# Tuning a nanobody against a bacterial DUF4019 protein

The starting design was a 121-residue nanobody set against a bacterial DUF4019 domain-containing protein. Every structure and outcome here came from computation, and no affinity was measured.

Target sequence, possibly one domain of a larger protein: MNEHDGQVDEARAAAEAWLAWVDRGDAHEAWRRASELFRRMVSEEKWRESLERAQLPVGRAVSRTFRSGTYTTELPGAPDGEYVVLEYATTFERKRNGVETVTMQREADGEWRLSGYYIR

Starting nanobody, numbered sequentially rather than by an antibody scheme: QVQLVESGGGSVQAGGSLRLSCAASGVTSSIYVMGWFRQAPGKQREFVAAINLGMFATYYADSVKGRFTITRDNAKNTMYLQMDSLKPEDTAVYYCNAKSLIRSGKFEEYWGQGTQVTVSS

Predicted starting complex, target first:
């Protein structure tokens, strides 16, 4: 049992709740529910543009399998804090071997919120 | 293991443009940050630009802001550095760099072999 399995499990649950907004195409709610850090660094307008650009070539997510969660207090380009980087193997409509990387940040209220999302 | 291969270096006159490419292969799913560093003869290696894949963030050294643009093509696992308005001071070997997150929560760093950029006056 890894030292941080509890934090990883909590962050994973929050990430999957967040991904549901992305899956239904609600970019506004996905942005609004992100961390303060993310909202400060990425405007809602830039978020919508970037998400659309990332999704266009691959289509909608069809299925998603959790692969890993890694707890870290050091994240390049971010303030000190608690982070979990989650990776999913995701089949998209036009890409069978997709990977979603979801970065969750524990905010001062104890809740895990989205601080990064990347499709590769 | 991640392997990084740079290309696109060469010679150009001042004011010209070049586009560098860095192709990543191996265990690329763990790469969190990719970037460019450069080293001129007799100088220390210096940061040029980086892209954080997880946080939608790009970073530039002050000396290249407004002239260089870093981008990534996810389909090709390739990072690009567009270099415009080149100056003789940009002459250097340019190195691709990647940081991968490992299970301990630490980052492991990888370097390419470098590509020469020469800007003549």

All three binding loops met the target. In CDR1, the backbone of T28, S29 and I31 hydrogen-bonded to target R120, while Y32 lay against target L75 and V85 and hydrogen-bonded to target T103. In CDR2, G54 paired backbone to backbone with the target's strand at Y117, and F56 reached helical residues F38, W47 and S50. In CDR3, L101 rested on target T70 and V85, and F107 on the target loop carrying L75 and P76. Framework residues R72 and N74 added hydrogen bonds to target Y118.

Each step mutated the running best, initially this design, and was compared with it.

## 1. Position 107

Changing F to W at position 107, in CDR3, was predicted to be beneficial. Tryptophan kept phenylalanine's contacts with target L75 and P76 and added a hydrogen bond to the backbone of target E74. Elsewhere, binder L101 gained target T72, and binder Y32 lost target V85.

An exposed loop offers both nonpolar side chains and backbone carbonyls. Tryptophan, with a broad ring and an NH donor, can use both, which probably explains the gain. This variant became the running best.

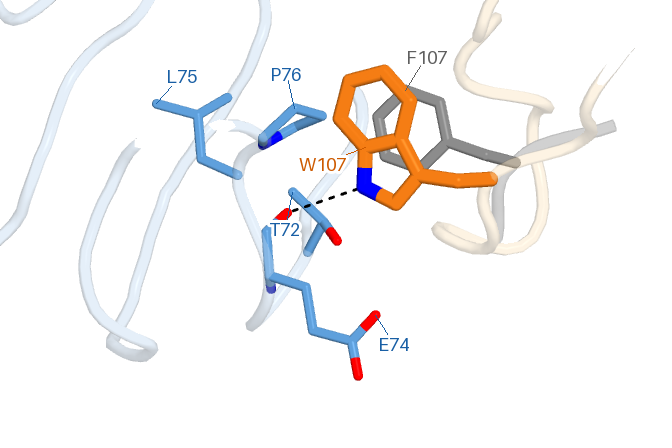
F to W at position 107 beside target E74, L75 and P76, with the old side chain gray, the new one orange and target residues blue. Only one of the repeated predictions is pictured each time, with dashes for its possible hydrogen bonds; a bond that most other predictions lack is treated as absent in the text.

## 2. Position 32

With Y to Q at position 32, in CDR1, the nanobody was far less likely to bind, by the model. Tyrosine had touched target L75 and hydrogen-bonded to target T103. The glutamine variant could not be placed reliably, so its contacts are unknown. Glutamine can form hydrogen bonds, but it is shorter and has no ring, so it plausibly could not both cover the leucine and reach the threonine. Y32 stayed.

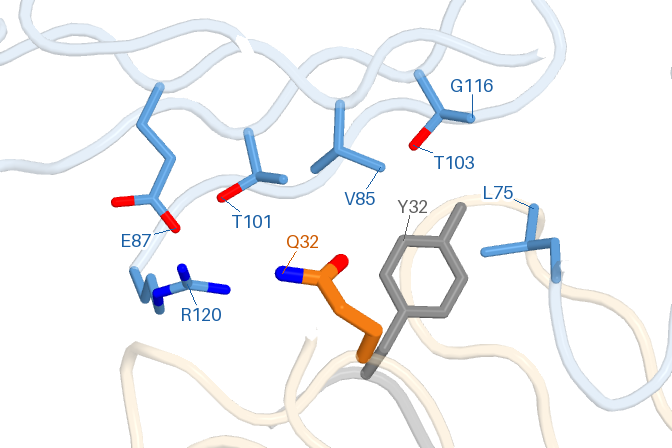
Y to Q at position 32, with target residues including L75, V85 and T103.

## 3. Position 101

Mutating L to Y at position 101, in CDR3, had a strongly negative predicted effect. Leucine had nestled against T70, T72 and V85 on the target's strands, whereas tyrosine left the model without a trustworthy arrangement of the complex. A long, rigid ring with a polar tip may fit poorly on this patch of short side chains. The mutation was dropped.

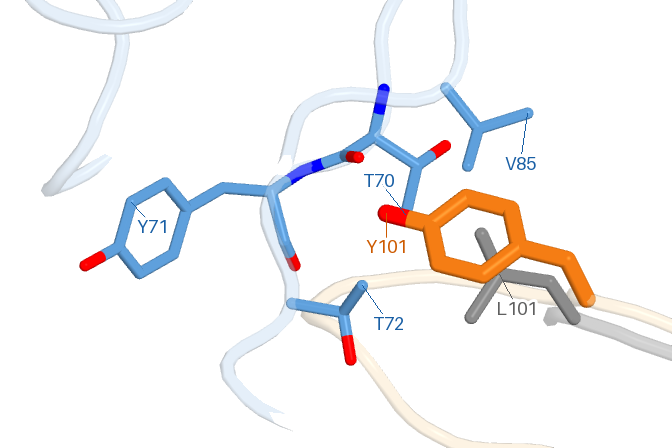
L to Y at position 101, laid onto the earlier design's pose near target T70, T72 and V85.

## 4. Position 101 again

L to V at position 101 was expected to hurt badly. Once more, no dependable binding geometry emerged. Valine is hydrophobic but one carbon shorter than leucine, and it branches right beside the backbone, so it may have been unable to span target T70, T72 and V85. Nonpolar character alone did not seem sufficient, and leucine remained.

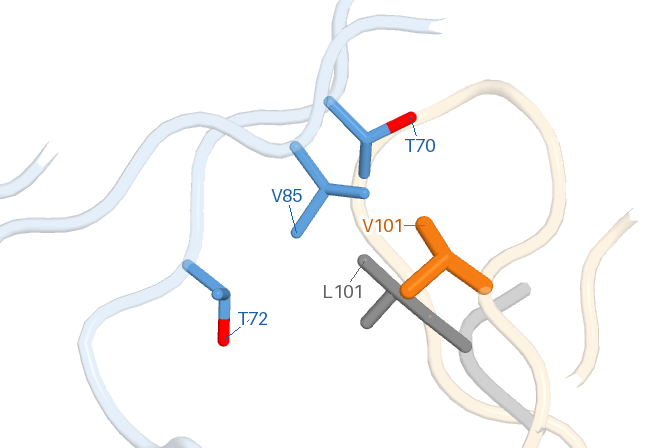
L to V at position 101 next to target T70, T72 and V85.

## 5. Positions 99 and 102

Two CDR3 mutations, K to A at position 99 and I to F at position 102, were together predicted to be deleterious. Lysine had only grazed target P76, and alanine made no consistent contact. Position 102 brushed target T70 with either side chain.

Such marginal contacts do not explain the decline. A change in the loop's shape is possible, but neither mutation can be singled out. Both were discarded.

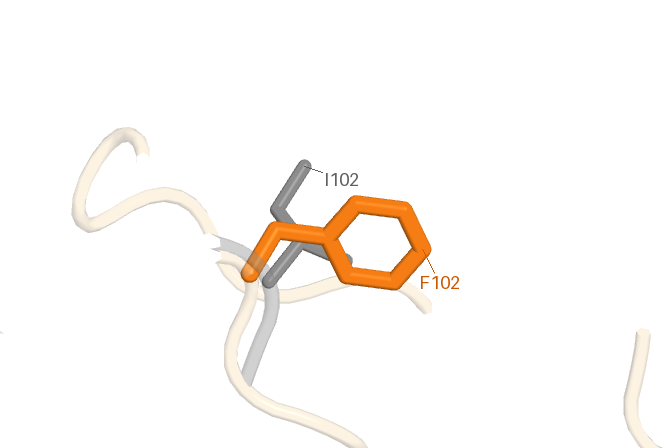
I to F at position 102, with no target residue close enough to be drawn.

## 6. Positions 28 and 32

Combining T to L at position 28 with Y to F at position 32 made binding less likely, by the model. Binder T28 had formed a backbone hydrogen bond to target R120, which leucine merely skimmed. Phenylalanine at 32 still met target L75 but, lacking the hydroxyl, lost the hydrogen bond to target T103.

Either loss could have mattered, so this step suggested a role for the tyrosine hydroxyl without isolating it. The running best was unchanged.

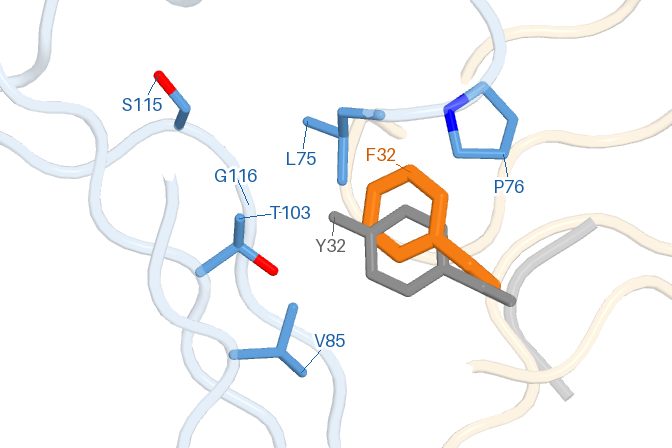
Y to F at position 32 among target residues including L75, V85 and T103.

## 7. Another residue at position 101

L to Q at position 101 was predicted to be highly deleterious. The model could not settle on how this variant sat. Glutamine has roughly leucine's reach, but it would present a polar amide where leucine had met target V85, T70 and T72. Burying an amide without suitable partners is costly, which may be the reason. Leucine was kept.

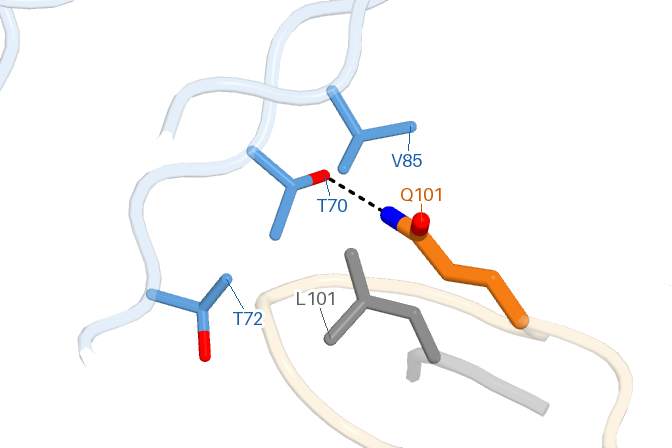
L to Q at position 101 facing target T70, T72 and V85.

## 8. Position 54

The predicted effect of G to K at position 54, in CDR2, was negative. Lysine preserved the backbone hydrogen bond with target Y117 and added contacts with target T101 and Y118. Binder S29 also gained side-by-side contact with target R120, and binder Y32 regained target V85.

The added contacts do not account for the result. One possibility is that confining a flexible, charged side chain with no acidic partner cost more than it returned. Lysine was not carried forward.

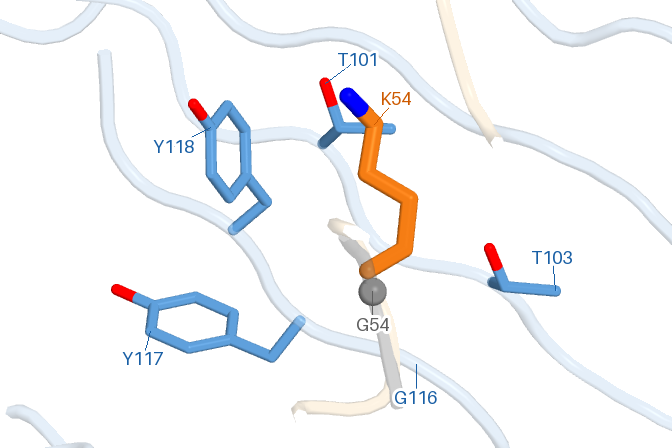
G to K at position 54 beside target T101, Y117 and Y118.

## 9. Positions 52 and 103

N to F at position 52, in CDR2, together with R to N at position 103, in CDR3, was expected to hurt. Asparagine 52 had hydrogen-bonded to the backbone of target P76, while phenylalanine simply leaned against P76 and G77. Binder position 103 stayed at the fringe of target T70.

Taking a donor away from the target's loop backbone is the more visible explanation, although the loss of arginine could also have contributed. Neither mutation was retained.

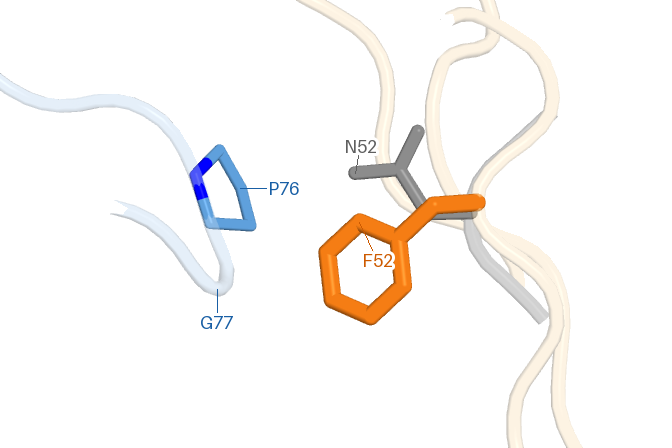
N to F at position 52 against target P76 and G77.

## 10. Position 105

After G to E at position 105, in CDR3, the design was much less likely to bind, by the model. Glycine's backbone had hydrogen-bonded to target T72. Glutamate touched target Y71 and T72, but that bond was gone. New contacts elsewhere, from binder Y32 to target V85 and T101 and from binder M55 to target S115, did not compensate.

Having no side chain probably let glycine bring the backbone close to the target's strand, so it stayed.

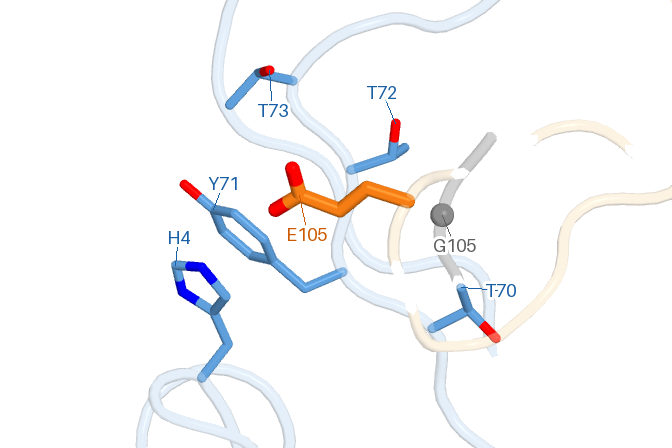
G to E at position 105 near target T70, Y71 and T72.

## 11. Back to position 101

L to I at position 101 had a large negative predicted effect. Where leucine had fitted against target T70, T72 and V85, isoleucine only brushed target L75 and V85. Binder W107 also lost its hydrogen bond to target E74 and its contact with L75, though binder M55 gained target S115.

These side chains are isomers, so shape is the likely issue. Isoleucine, like valine, branches beside the backbone and may have displaced CDR3. With tyrosine and glutamine also faring poorly, the site appeared to need leucine's particular nonpolar shape, and L101 remained.

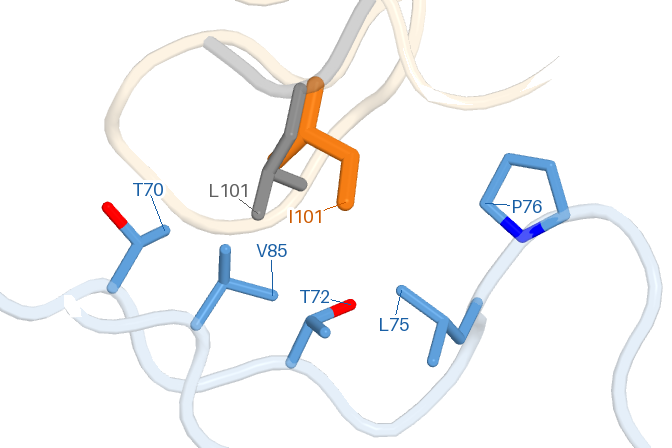
L to I at position 101 with target T70, T72, L75, P76 and V85.

## 12. Positions 30 and 33

S to K at position 30 and V to F at position 33, both in CDR1, were jointly predicted to be neutral. Serine had scarcely reached target E87, whereas lysine formed a salt bridge with it. Position 33 touched target P76 before and after. Meanwhile, binder Y32 exchanged target L75 and T103 for contacts with V85 and T101 and a hydrogen bond to E87.

The gains and losses may have cancelled, and the pair was not adopted.

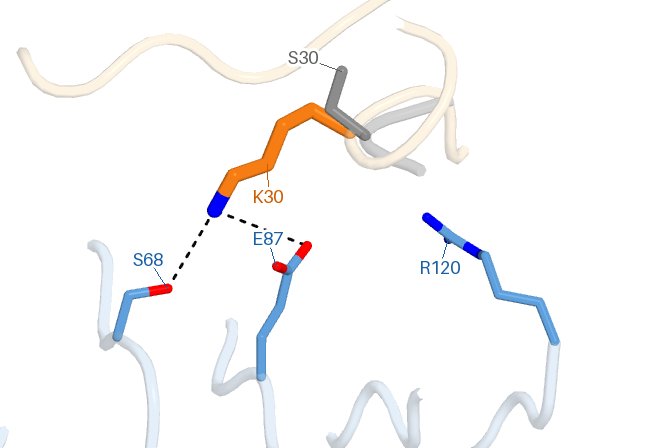
S to K at position 30 near target S68, E87 and R120.

## 13. Position 56

F to M at position 56, in CDR2, was expected to help. Phenylalanine had sat against target F38, W47 and S50. Methionine kept W47 and S50, gave up F38 and reached Y117, which phenylalanine had also touched in the starting design.

The contacts differed little, so the reason is uncertain. A flexible, sulfur-containing chain may fit between the helical residues and the strand more comfortably than a rigid ring. The running best now carried M56 and W107.

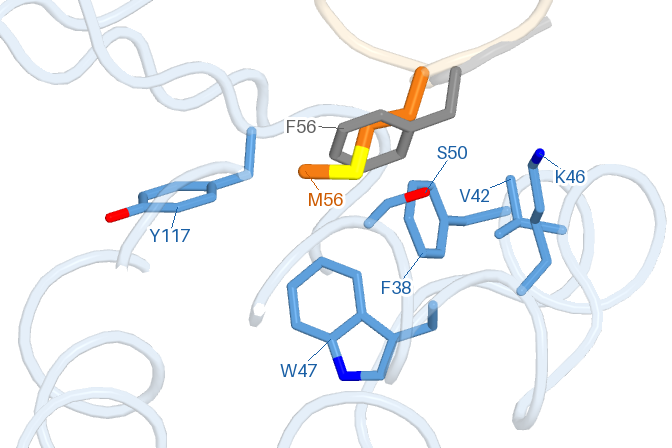
F to M at position 56 among target residues including F38, W47, S50 and Y117.

## 14. Positions 29 and 107

Pairing S to W at position 29 with W to V at position 107 was predicted to be strongly deleterious. The new CDR1 tryptophan kept the backbone hydrogen bond to target R120 and added contacts with R120 and target V99. In CDR3, valine retained only target P76, losing L75 and both the contact and the hydrogen bond with E74.

The reduced coverage of that loop would fit step 1, but harm from W29 cannot be excluded. Both mutations were set aside.

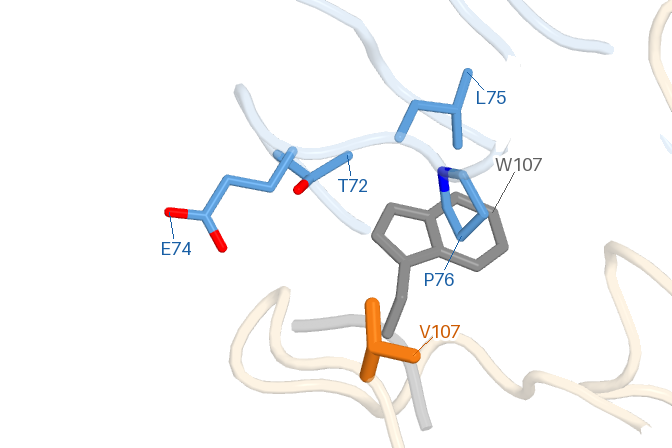
W to V at position 107 beside target E74, L75 and P76.

## 15. Position 29

S to D at position 29 was expected neither to help nor to hurt. The backbone hydrogen bond to target R120 persisted, and aspartate added a salt bridge to target R67. Salt bridges at an interface's edge often gain little because water already solvates both charges well, which may have applied here. Serine stayed for this step.

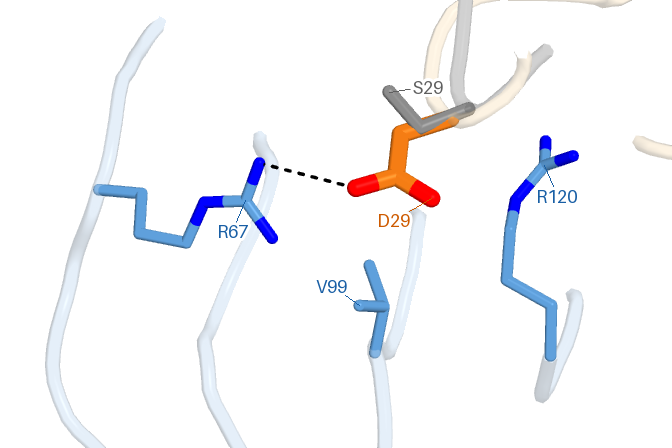
S to D at position 29 near target R67, V99 and R120.

## 16. Position 57

With A to V at position 57, in CDR2, the design was about as likely to bind as before, by the model. Alanine had made no lasting contact, while valine reached M41 on a target helix. The pairing was chemically reasonable but perhaps buried too little surface to matter. It was not kept.

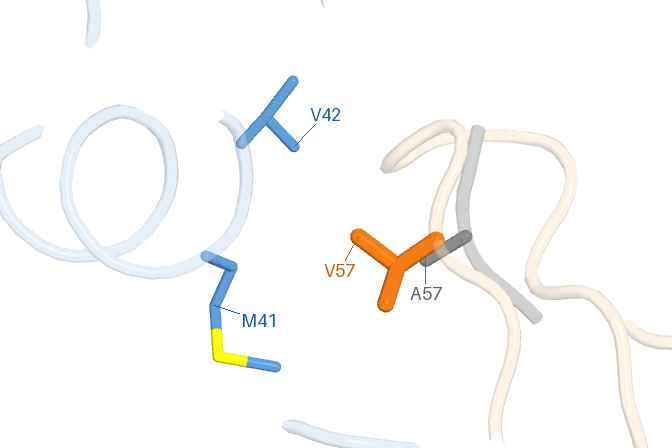
A to V at position 57 next to target M41 and V42.

## 17. Positions 29 and 54

The predicted effect of S to G at position 29 together with G to H at position 54 was positive. Glycine 29 kept the backbone hydrogen bond to target R120, although neighboring binder T28 lost its own. Histidine 54 preserved the backbone pairing with target Y117 and added contacts with target T101, G116 and Y118.

Lysine had reached much the same surface in step 8, so a compact, mostly uncharged ring may suit it better. Glycine might instead have relaxed CDR1, and neither mutation was tested alone. Both were carried forward.

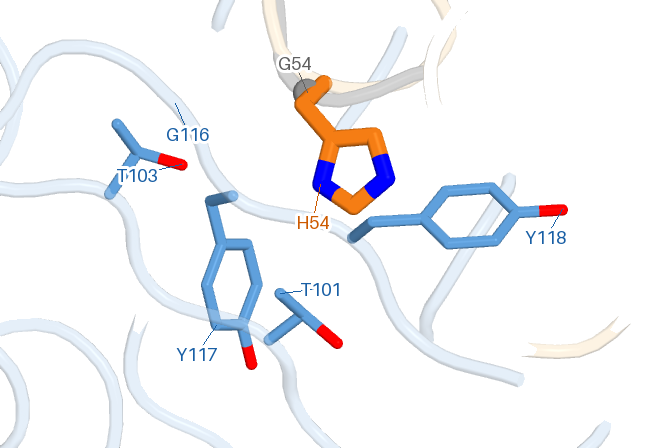
G to H at position 54 beside target T101, G116, Y117 and Y118.

## The resulting design

Step 17 produced the overall best design, carrying G29, H54, M56 and W107. By the model, it was far more likely to bind than the starting nanobody, and its interface was predicted with confidence.

Final sequence: QVQLVESGGGSVQAGGSLRLSCAASGVTGSIYVMGWFRQAPGKQREFVAAINLHMMATYYADSVKGRFTITRDNAKNTMYLQMDSLKPEDTAVYYCNAKSLIRSGKWEEYWGQGTQVTVSS

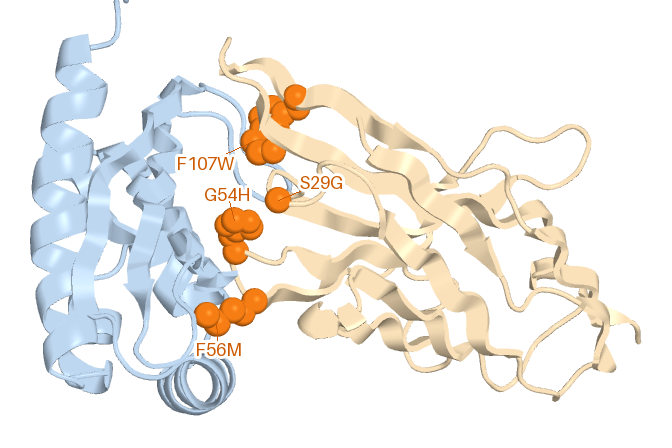
The whole final complex, with the target pale blue, the binder pale orange and the side chains that differ from the start as orange spheres.

## What this target wants from a binder

In CDR3, the predictions favor leucine at 101 against target T70, T72 and V85, and glycine at 105 for a backbone hydrogen bond to T72. At 107 they favor tryptophan, which covers target L75 and P76 while bonding to the backbone of E74.

In CDR1, they favor tyrosine at 32, with its ring against target L75 and V85 and its hydroxyl near T103. Position 29 held target R120 through its backbone with every side chain tried.

In CDR2, they favor flexible, nonpolar methionine at 56, which finished against target V42, W47 and S50. With less certainty, they also favor a hydrogen-bond donor at 52 for the backbone of target P76, and histidine at 54 along the Y117 strand, when accompanied by glycine at 29.

The predictions argue against glutamine at 32, lysine at 54, glutamate at 105, and tyrosine, valine, glutamine or isoleucine at 101. Extra salt bridges and a small peripheral contact brought no predicted gain. Overall, the model favored side chains that fitted closely while preserving the central backbone hydrogen bonds.